The starting design is a 125-residue nanobody (VHH) modelled against a DUF4188 domain-containing protein from Balneolaceae. Every structure and every effect on binding described here comes from computation, not experiment.

Target sequence: MNKPIYTATFIIKPKDYNDEFHALDNEIDKIALKSPGYLYKEKWFSKDGKTENIVYYWDSLEAINEFAKNPVHKIAKSRFREWYHGYKVLISEVLQTSSQGELE

Starting nanobody: QVQLQESGGGLVQPGGSLRLSCAASGLTSSINAMGWFRQAPGKEREFVAMILRRRDFTDYADSVKGRFTISRDNGKNTVYLQMDSLKPEDTAVYYCAASPNFLFILWGDEDEISWGQGTQVTVSS

A model of the two together, with the target as the first chain:
Amino acid sequence: MNKPIYTATFIIKPKDYNDEFHALDNEIDKIALKSPGYLYKEKWFSKDGKTENIVYYWDSLEAINEFAKNPVHKIAKSRFREWYHGYKVLISEVLQTSSQGELE
Amino acid sequence: QVQLQESGGGLVQPGGSLRLSCAASGLTSSINAMGWFRQAPGKEREFVAMILRRRDFTDYADSVKGRFTISRDNGKNTVYLQMDSLKPEDTAVYYCAASPNFLFILWGDEDEISWGQGTQVTVSS
Repeated sequence: MNKPIYTATFIIKPKDYNDEFHALDNEIDKIALKSPGYLYKEKWFSKDGKTENIVYYWDSLEAINEFAKNPVHKIAKSRFREWYHGYKVLISEVLQTSSQGELE
Repeated sequence: QVQLQESGGGLVQPGGSLRLSCAASGLTSSINAMGWFRQAPGKEREFVAMILRRRDFTDYADSVKGRFTISRDNGKNTVYLQMDSLKPEDTAVYYCAASPNFLFILWGDEDEISWGQGTQVTVSS
């Protein structure tokens, strides 16, 4: 594997999500799926549901930057306190992948 | 803390050129991106250009693509904005910005951006 892989990781403490949040979240997912350089997404929750971890995989920093520019993110950012207690974003480069057994 | 000092602004005729400079000092090891924003009277501050400190990556607002070029000193904490083919619409105060984030328009808080004092660019006959 010779192409770089980057991640944008969102670690979130959710409140109660409403219909408006779900509509916005669905639009963000559609935009990501159509974005050049998007690879795939993983979403995980802690056992008690109080922490959400969403990892978006991209083939370049350019791809992340273009995705981040979409106006939908400005709306989500300005209103985050309605849906989240807080969040953190990590941008990372994946140096190596290895796997064994059934994960997919 | 990071301190930013802009220079190079001025008055220029339409079609002319200016080169802005921004020198960063202080806790510069925390900087991952530098760039330029501008604010015309009565308008909100808008993104102009950015460059990453440690990677060969630049980005520009659509309104300036092809006319402005951002660059940096190798190994130094200085960025430049070469502004060519200037238009009256480019008249604004230009602010240097530095961020610990790789991307200025990430989902985080803009409070982490350090700002310069601004330099006036006026494009007029």

Residues are numbered sequentially along each chain, without an antibody numbering scheme. In the nanobody's CDR2 loop, R55 forms a salt bridge with target E93, and F57 rests against target E62 and N65. Nearby D59 hydrogen-bonds to target N65 and pairs with target K69, while lying close to the like-charged target E66. In CDR3, F102 touches target I91 and L103 touches target I64. All mutations are in the nanobody, and each is compared with the best design so far.

Problem: Tag the predicted binding of the R55→G design as better, worse or a tie.

Solution: Worse. Arginine reaches a target strand to pair its positive charge with E93. Glycine has no side chain to do this, and the nanobody can no longer be placed reliably, which suggests that the salt bridge helps anchor it.

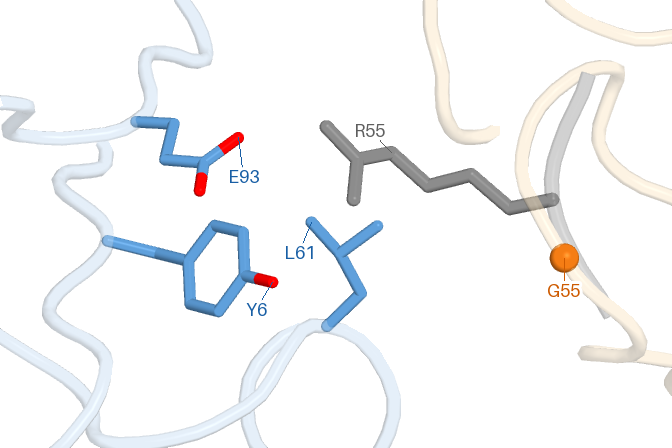
R55→G near target Y6, L61 and E93, with the old side chain in gray, the new in orange and target residues in blue. Only one of the repeated predictions is pictured each time, with dashes for its possible hydrogen bonds; the text counts only contacts that most of the models share.

Problem: Is predicted binding lost with D59→Y?

Solution: Yes, it declines. Aspartate both hydrogen-bonds to target N65 and attracts target K69. Tyrosine is bulky and neutral, and leaves the binding position uncertain. Those polar contacts appear to be worth more than relief from the repulsion of target E66.

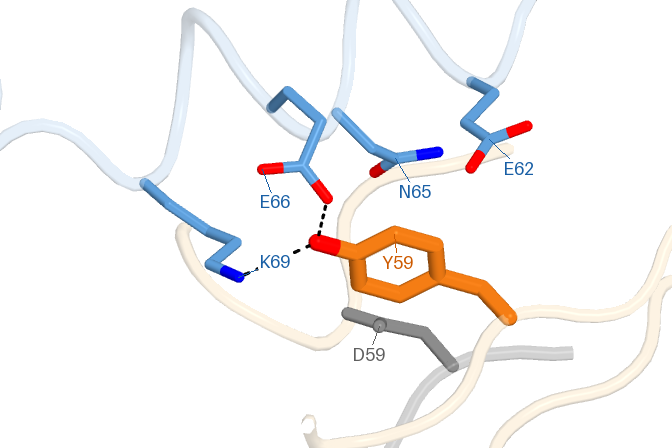
D59→Y with target E62, N65, E66 and K69.

Problem: Following F57→R, how does predicted binding compare with the best design so far?

Solution: It is weaker. Phenylalanine lies against E62 and N65 on a target helix. Arginine could in principle pair with that glutamate, yet no dependable arrangement emerges. The flat ring may suit this surface better than a flexible, charged chain.

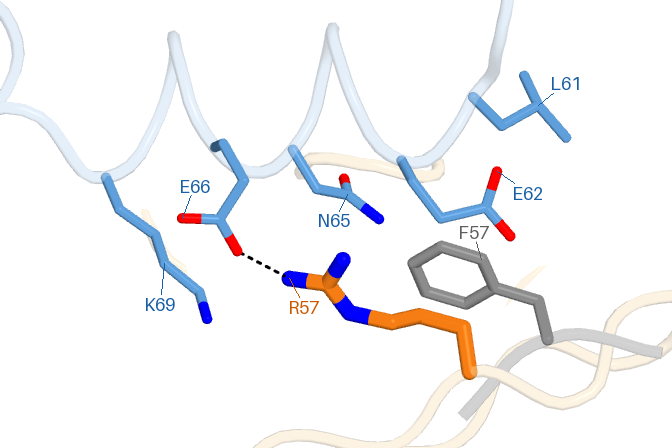
F57→R with target L61, E62, N65, E66 and K69.

Problem: Could you help me understand how R55→E affects modelled recognition of the target?

Solution: Recognition suffers. A negative charge replaces the positive partner of target E93, and the model cannot settle on a complex. Repulsion may contribute, but glycine also did poorly, so losing arginine could be explanation enough.

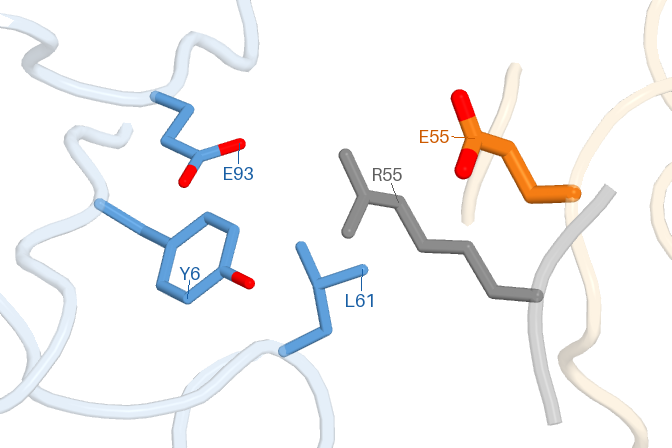
R55→E with target Y6, L61 and E93.

Problem: Is the nanobody predicted to bind better with F57→N?

Solution: No, worse. Asparagine is small and polar, with less surface to lay against target E62 and N65, and the placement again becomes unreliable. Together with the arginine result, this suggests a need for nonpolar packing even beside polar target residues.

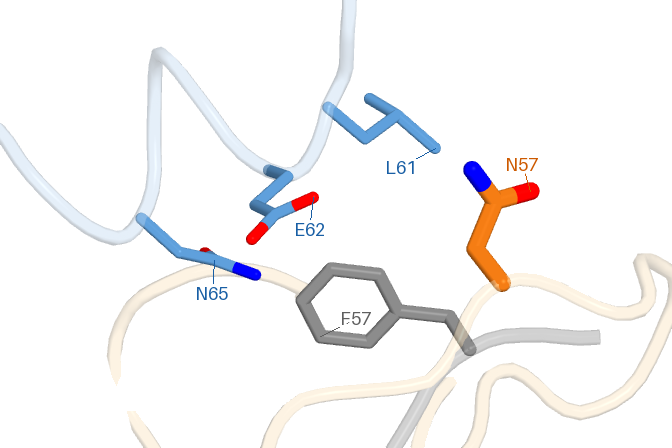
F57→N with target L61, E62 and N65.

Problem: How does L103→S affect the computed favourability of binding?

Solution: It goes down. Leucine makes a hydrophobic contact with target I64, whereas serine is short and polar. No convincing binding position is found, plausibly because serine cannot cover that greasy patch.

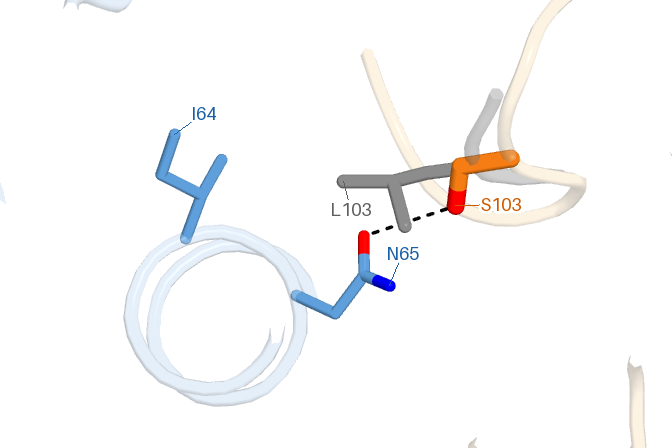
L103→S with target I64 and N65.

Problem: For predicted binding, is F102→W better, worse or a tie?

Solution: Better, so the mutation is kept. Phenylalanine touched only target I91. Tryptophan's larger ring system spans target L61, I64 and I91, and it adds a hydrogen bond to target N65. Nanobody W107 also gains contact with target K77. An indole seems well suited to a hydrophobic patch with a polar rim.

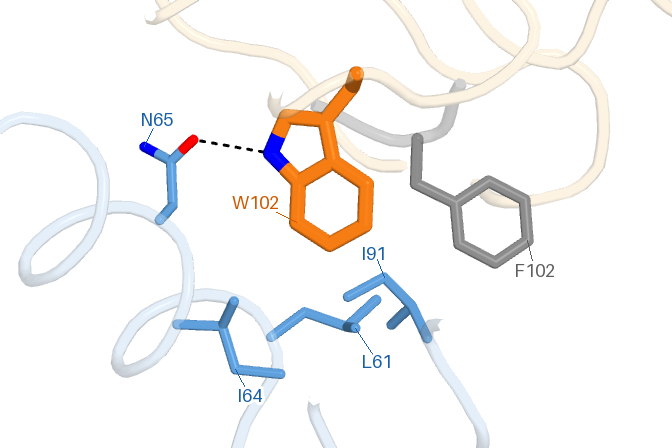
F102→W with target L61, I64, N65 and I91.

Problem: Does M34→R cost the design any predicted binding?

Solution: No, binding improves, and R34 joins W102 in the best design so far. Neither methionine nor arginine at this CDR1 position touches the target consistently, so the contacts do not explain the gain.

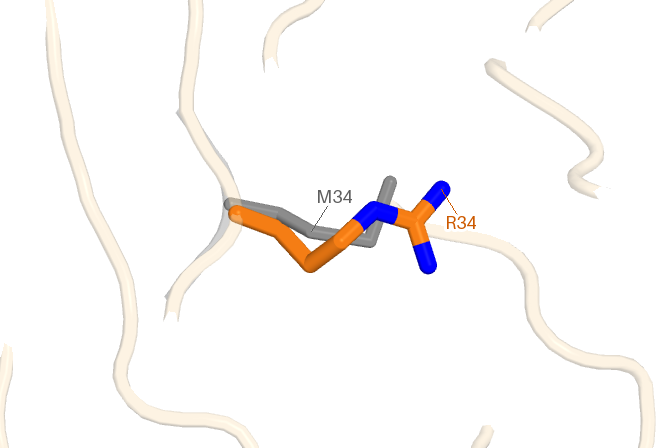
M34→R, with no target residue close enough to be drawn.

Problem: After W107→Y, how does expected binding compare with the best design so far?

Solution: It is poorer. In the best design so far, this CDR3 tryptophan packs against target F10, H73 and K77 and hydrogen-bonds to the backbone of target A68. Tyrosine touches only A68 and H73, without that bond. Its single ring apparently cannot match the indole's breadth or place a donor in the same spot.

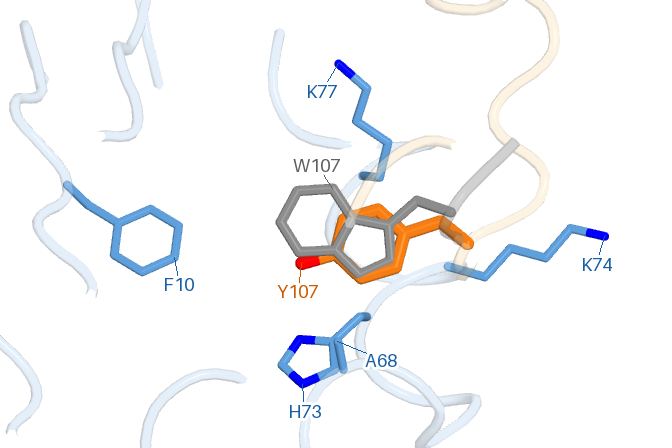
W107→Y with target F10, A68, H73, K74 and K77.

Problem: What does D111→N do to predicted recognition of the target?

Solution: Recognition looks essentially the same, and D111 stays. This CDR3 aspartate forms a salt bridge with target R81, while neutral asparagine only grazes it. The pair seems to add little, as often happens when water competes for both charges.

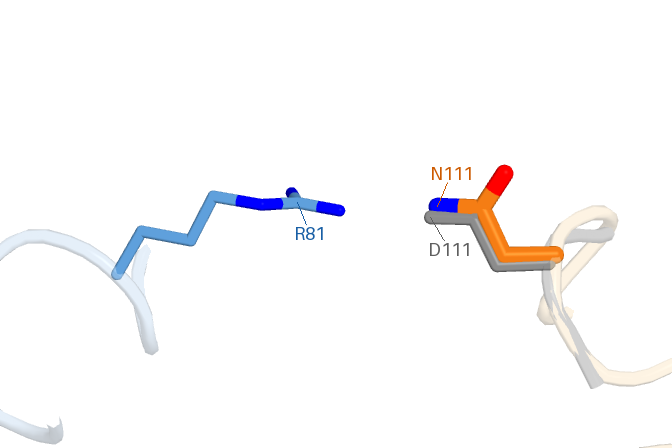
D111→N with target R81.

Problem: Does the modelled nanobody bind better with N101→T?

Solution: No, worse. This CDR3 asparagine merely brushes target V89 and I91. Threonine brushes I91 alone, while nanobody R55 gains contact with target L61. Such small shifts hardly explain the decline, though a side chain branched near the backbone might disturb the loop's shape.

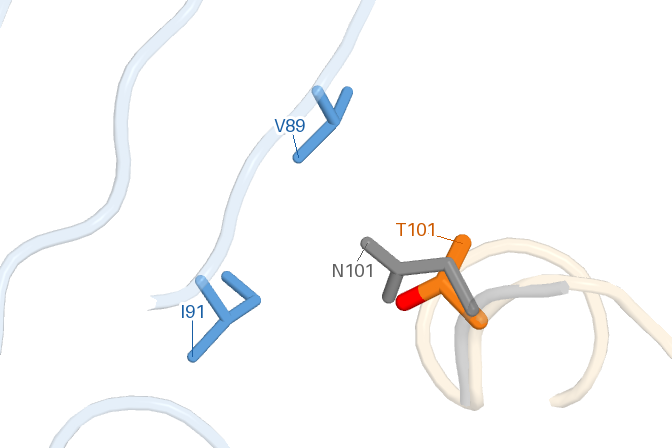
N101→T with target V89 and I91.

Problem: How is the computed favourability of binding affected by L103→I?

Solution: It is about the same, and leucine is retained. Leucine now sits against target I64 and I91, and isoleucine keeps I91 while trading I64 for target A68. Set beside the serine result, this suggests that hydrophobic bulk matters more here than exact branching.

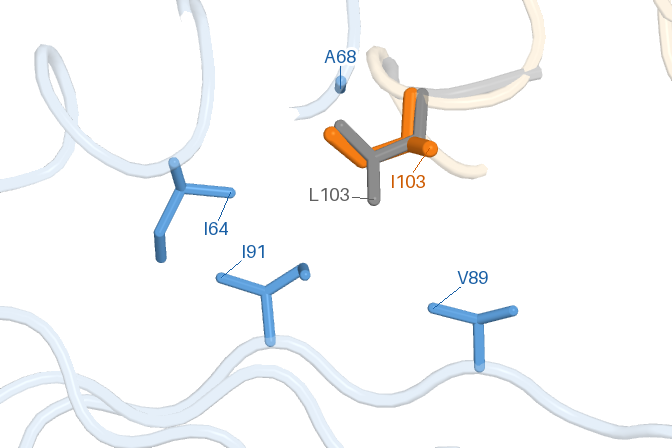
L103→I with target I64, A68, V89 and I91.

Problem: Label the F104→G design better, worse or a tie in predicted binding.

Solution: Worse. This CDR3 phenylalanine covers Y87 and V89 on a target strand, and glycine makes no lasting contact. Nanobody W102 gains packing against target N65, and framework K65 loses its like-charge encounter with target K69, but neither compensates. Lost hydrophobic surface and a looser loop are both plausible causes.

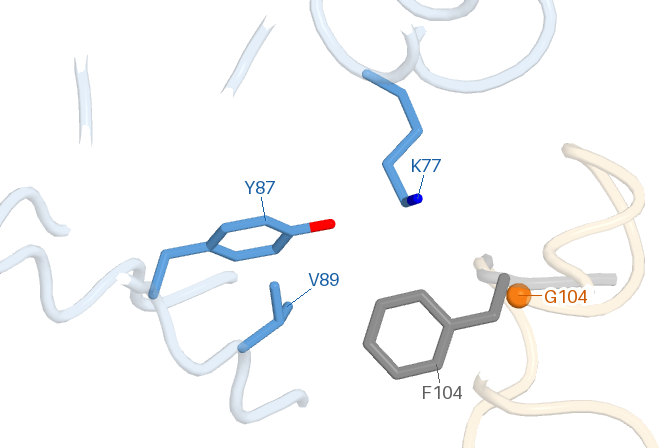
F104→G with target K77, Y87 and V89.

Problem: Is predicted binding lost with R55→G, now that the design carries W102 and R34?

Solution: Yes, it declines. The salt bridge to target E93 disappears, and glycine offers no stable contact in its place. This time the nanobody can still be positioned, and its W107 picks up target V89, but the improved design still appears to benefit from the charge pair.

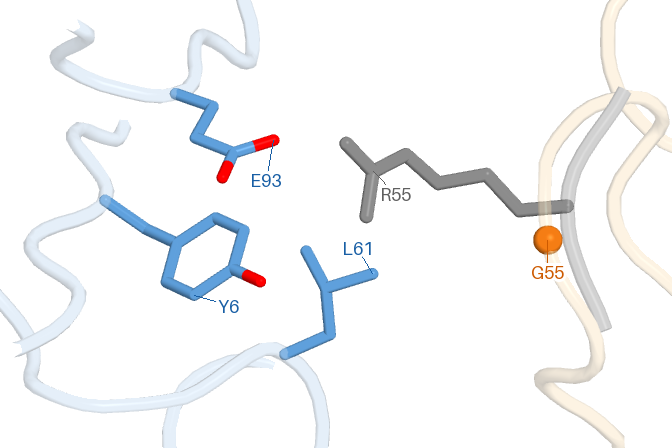
R55→G with target Y6, L61 and E93.

Problem: Following W102→F, how does modelled binding compare with the best design so far?

Solution: It is weaker. Restoring phenylalanine leaves only the contact with target I91, giving up target L61, I64 and the hydrogen bond to N65. Nanobody L106 also loses touch with target N65. This reversal supports the view that tryptophan's size and hydrogen-bond donor suit the site.

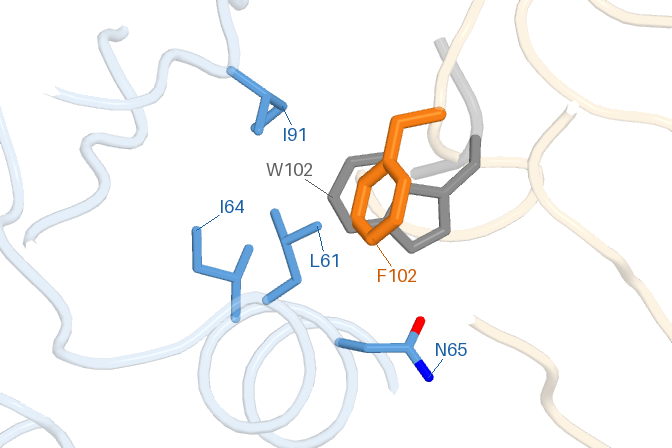
W102→F with target L61, I64, N65 and I91.

Problem: Can you explain how I105→F affects predicted recognition?

Solution: Recognition improves, and F105 is carried forward. Neither side chain at this CDR3 position makes persistent target contact. However, neighbouring L106 shifts from target N65 to A68, and nanobody D59 is no longer close to target E66. The ring may act indirectly by adjusting the loop, though the contacts leave the cause open.

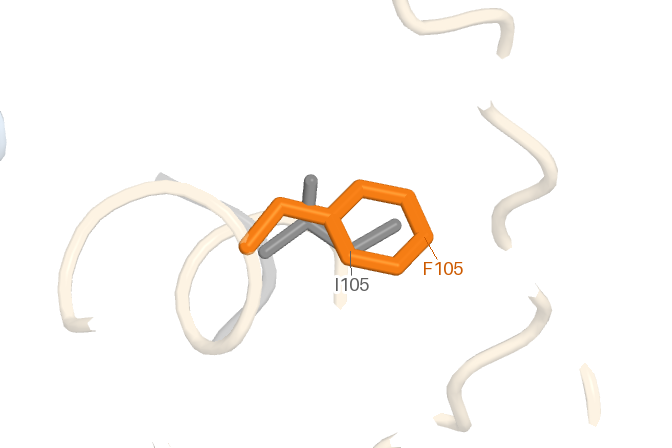
I105→F, with no target residue close enough to be drawn.

Problem: Is the nanobody expected to bind better with D109→M?

Solution: Yes, better, and M109 is kept. This CDR3 aspartate only skims target Y87, whereas methionine packs against target K77, F80 and Y87. Its flexible, nonpolar chain probably suits the two aromatic rings and lysine's hydrocarbon stem. Nanobody E112 also gains a hydrogen bond to target Y87, although D59 again approaches target E66.

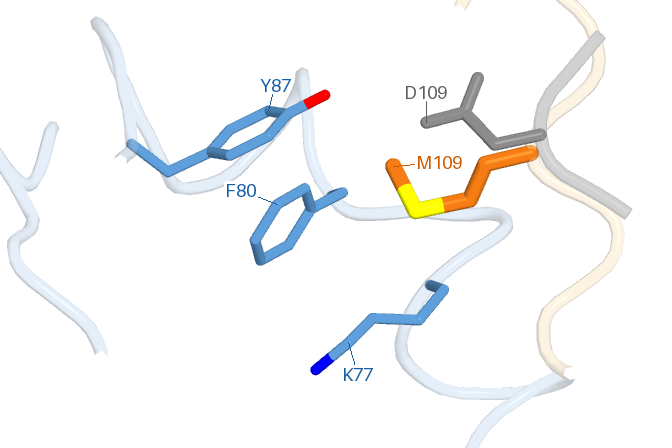
D109→M with target K77, F80 and Y87.

The best design overall carries M34→R + F102→W + I105→F + D109→M. It is predicted to bind far better than the starting nanobody, and its interface is modelled with confidence.

Final nanobody: QVQLQESGGGLVQPGGSLRLSCAASGLTSSINARGWFRQAPGKEREFVAMILRRRDFTDYADSVKGRFTISRDNGKNTVYLQMDSLKPEDTAVYYCAASPNWLFFLWGMEDEISWGQGTQVTVSS

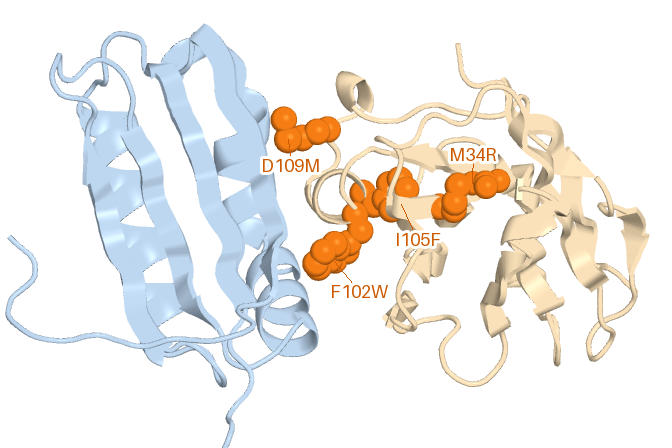
The whole final complex, with the target in pale blue, the nanobody in pale orange and side chains that differ from the start as orange spheres.

For this target, the predictions favor a hydrophobic CDR3 spread across helices and strands. Tryptophan suits nanobody positions 102 and 107, where it combines broad packing with a hydrogen bond, to target N65 and the target A68 backbone respectively. Position 103 takes leucine or isoleucine against target I91, position 104 favors phenylalanine over target Y87 and V89, and position 109 favors methionine beside target K77, F80 and Y87.

In CDR2, the predictions favor arginine at 55 for target E93, phenylalanine at 57 against the helix bearing target E62 and N65, and aspartate at 59 for target N65 and K69. Nanobody R34, N101 and F105 are also preferred, for reasons the contacts do not establish, while the charge at 111 appears dispensable.

The changes to avoid, by these predictions, are smaller rings at 102 or 107, glycine or serine in place of the hydrophobic side chains at 104 and 103 respectively, polar replacements at 57, and loss of the charged partners at 55 and 59.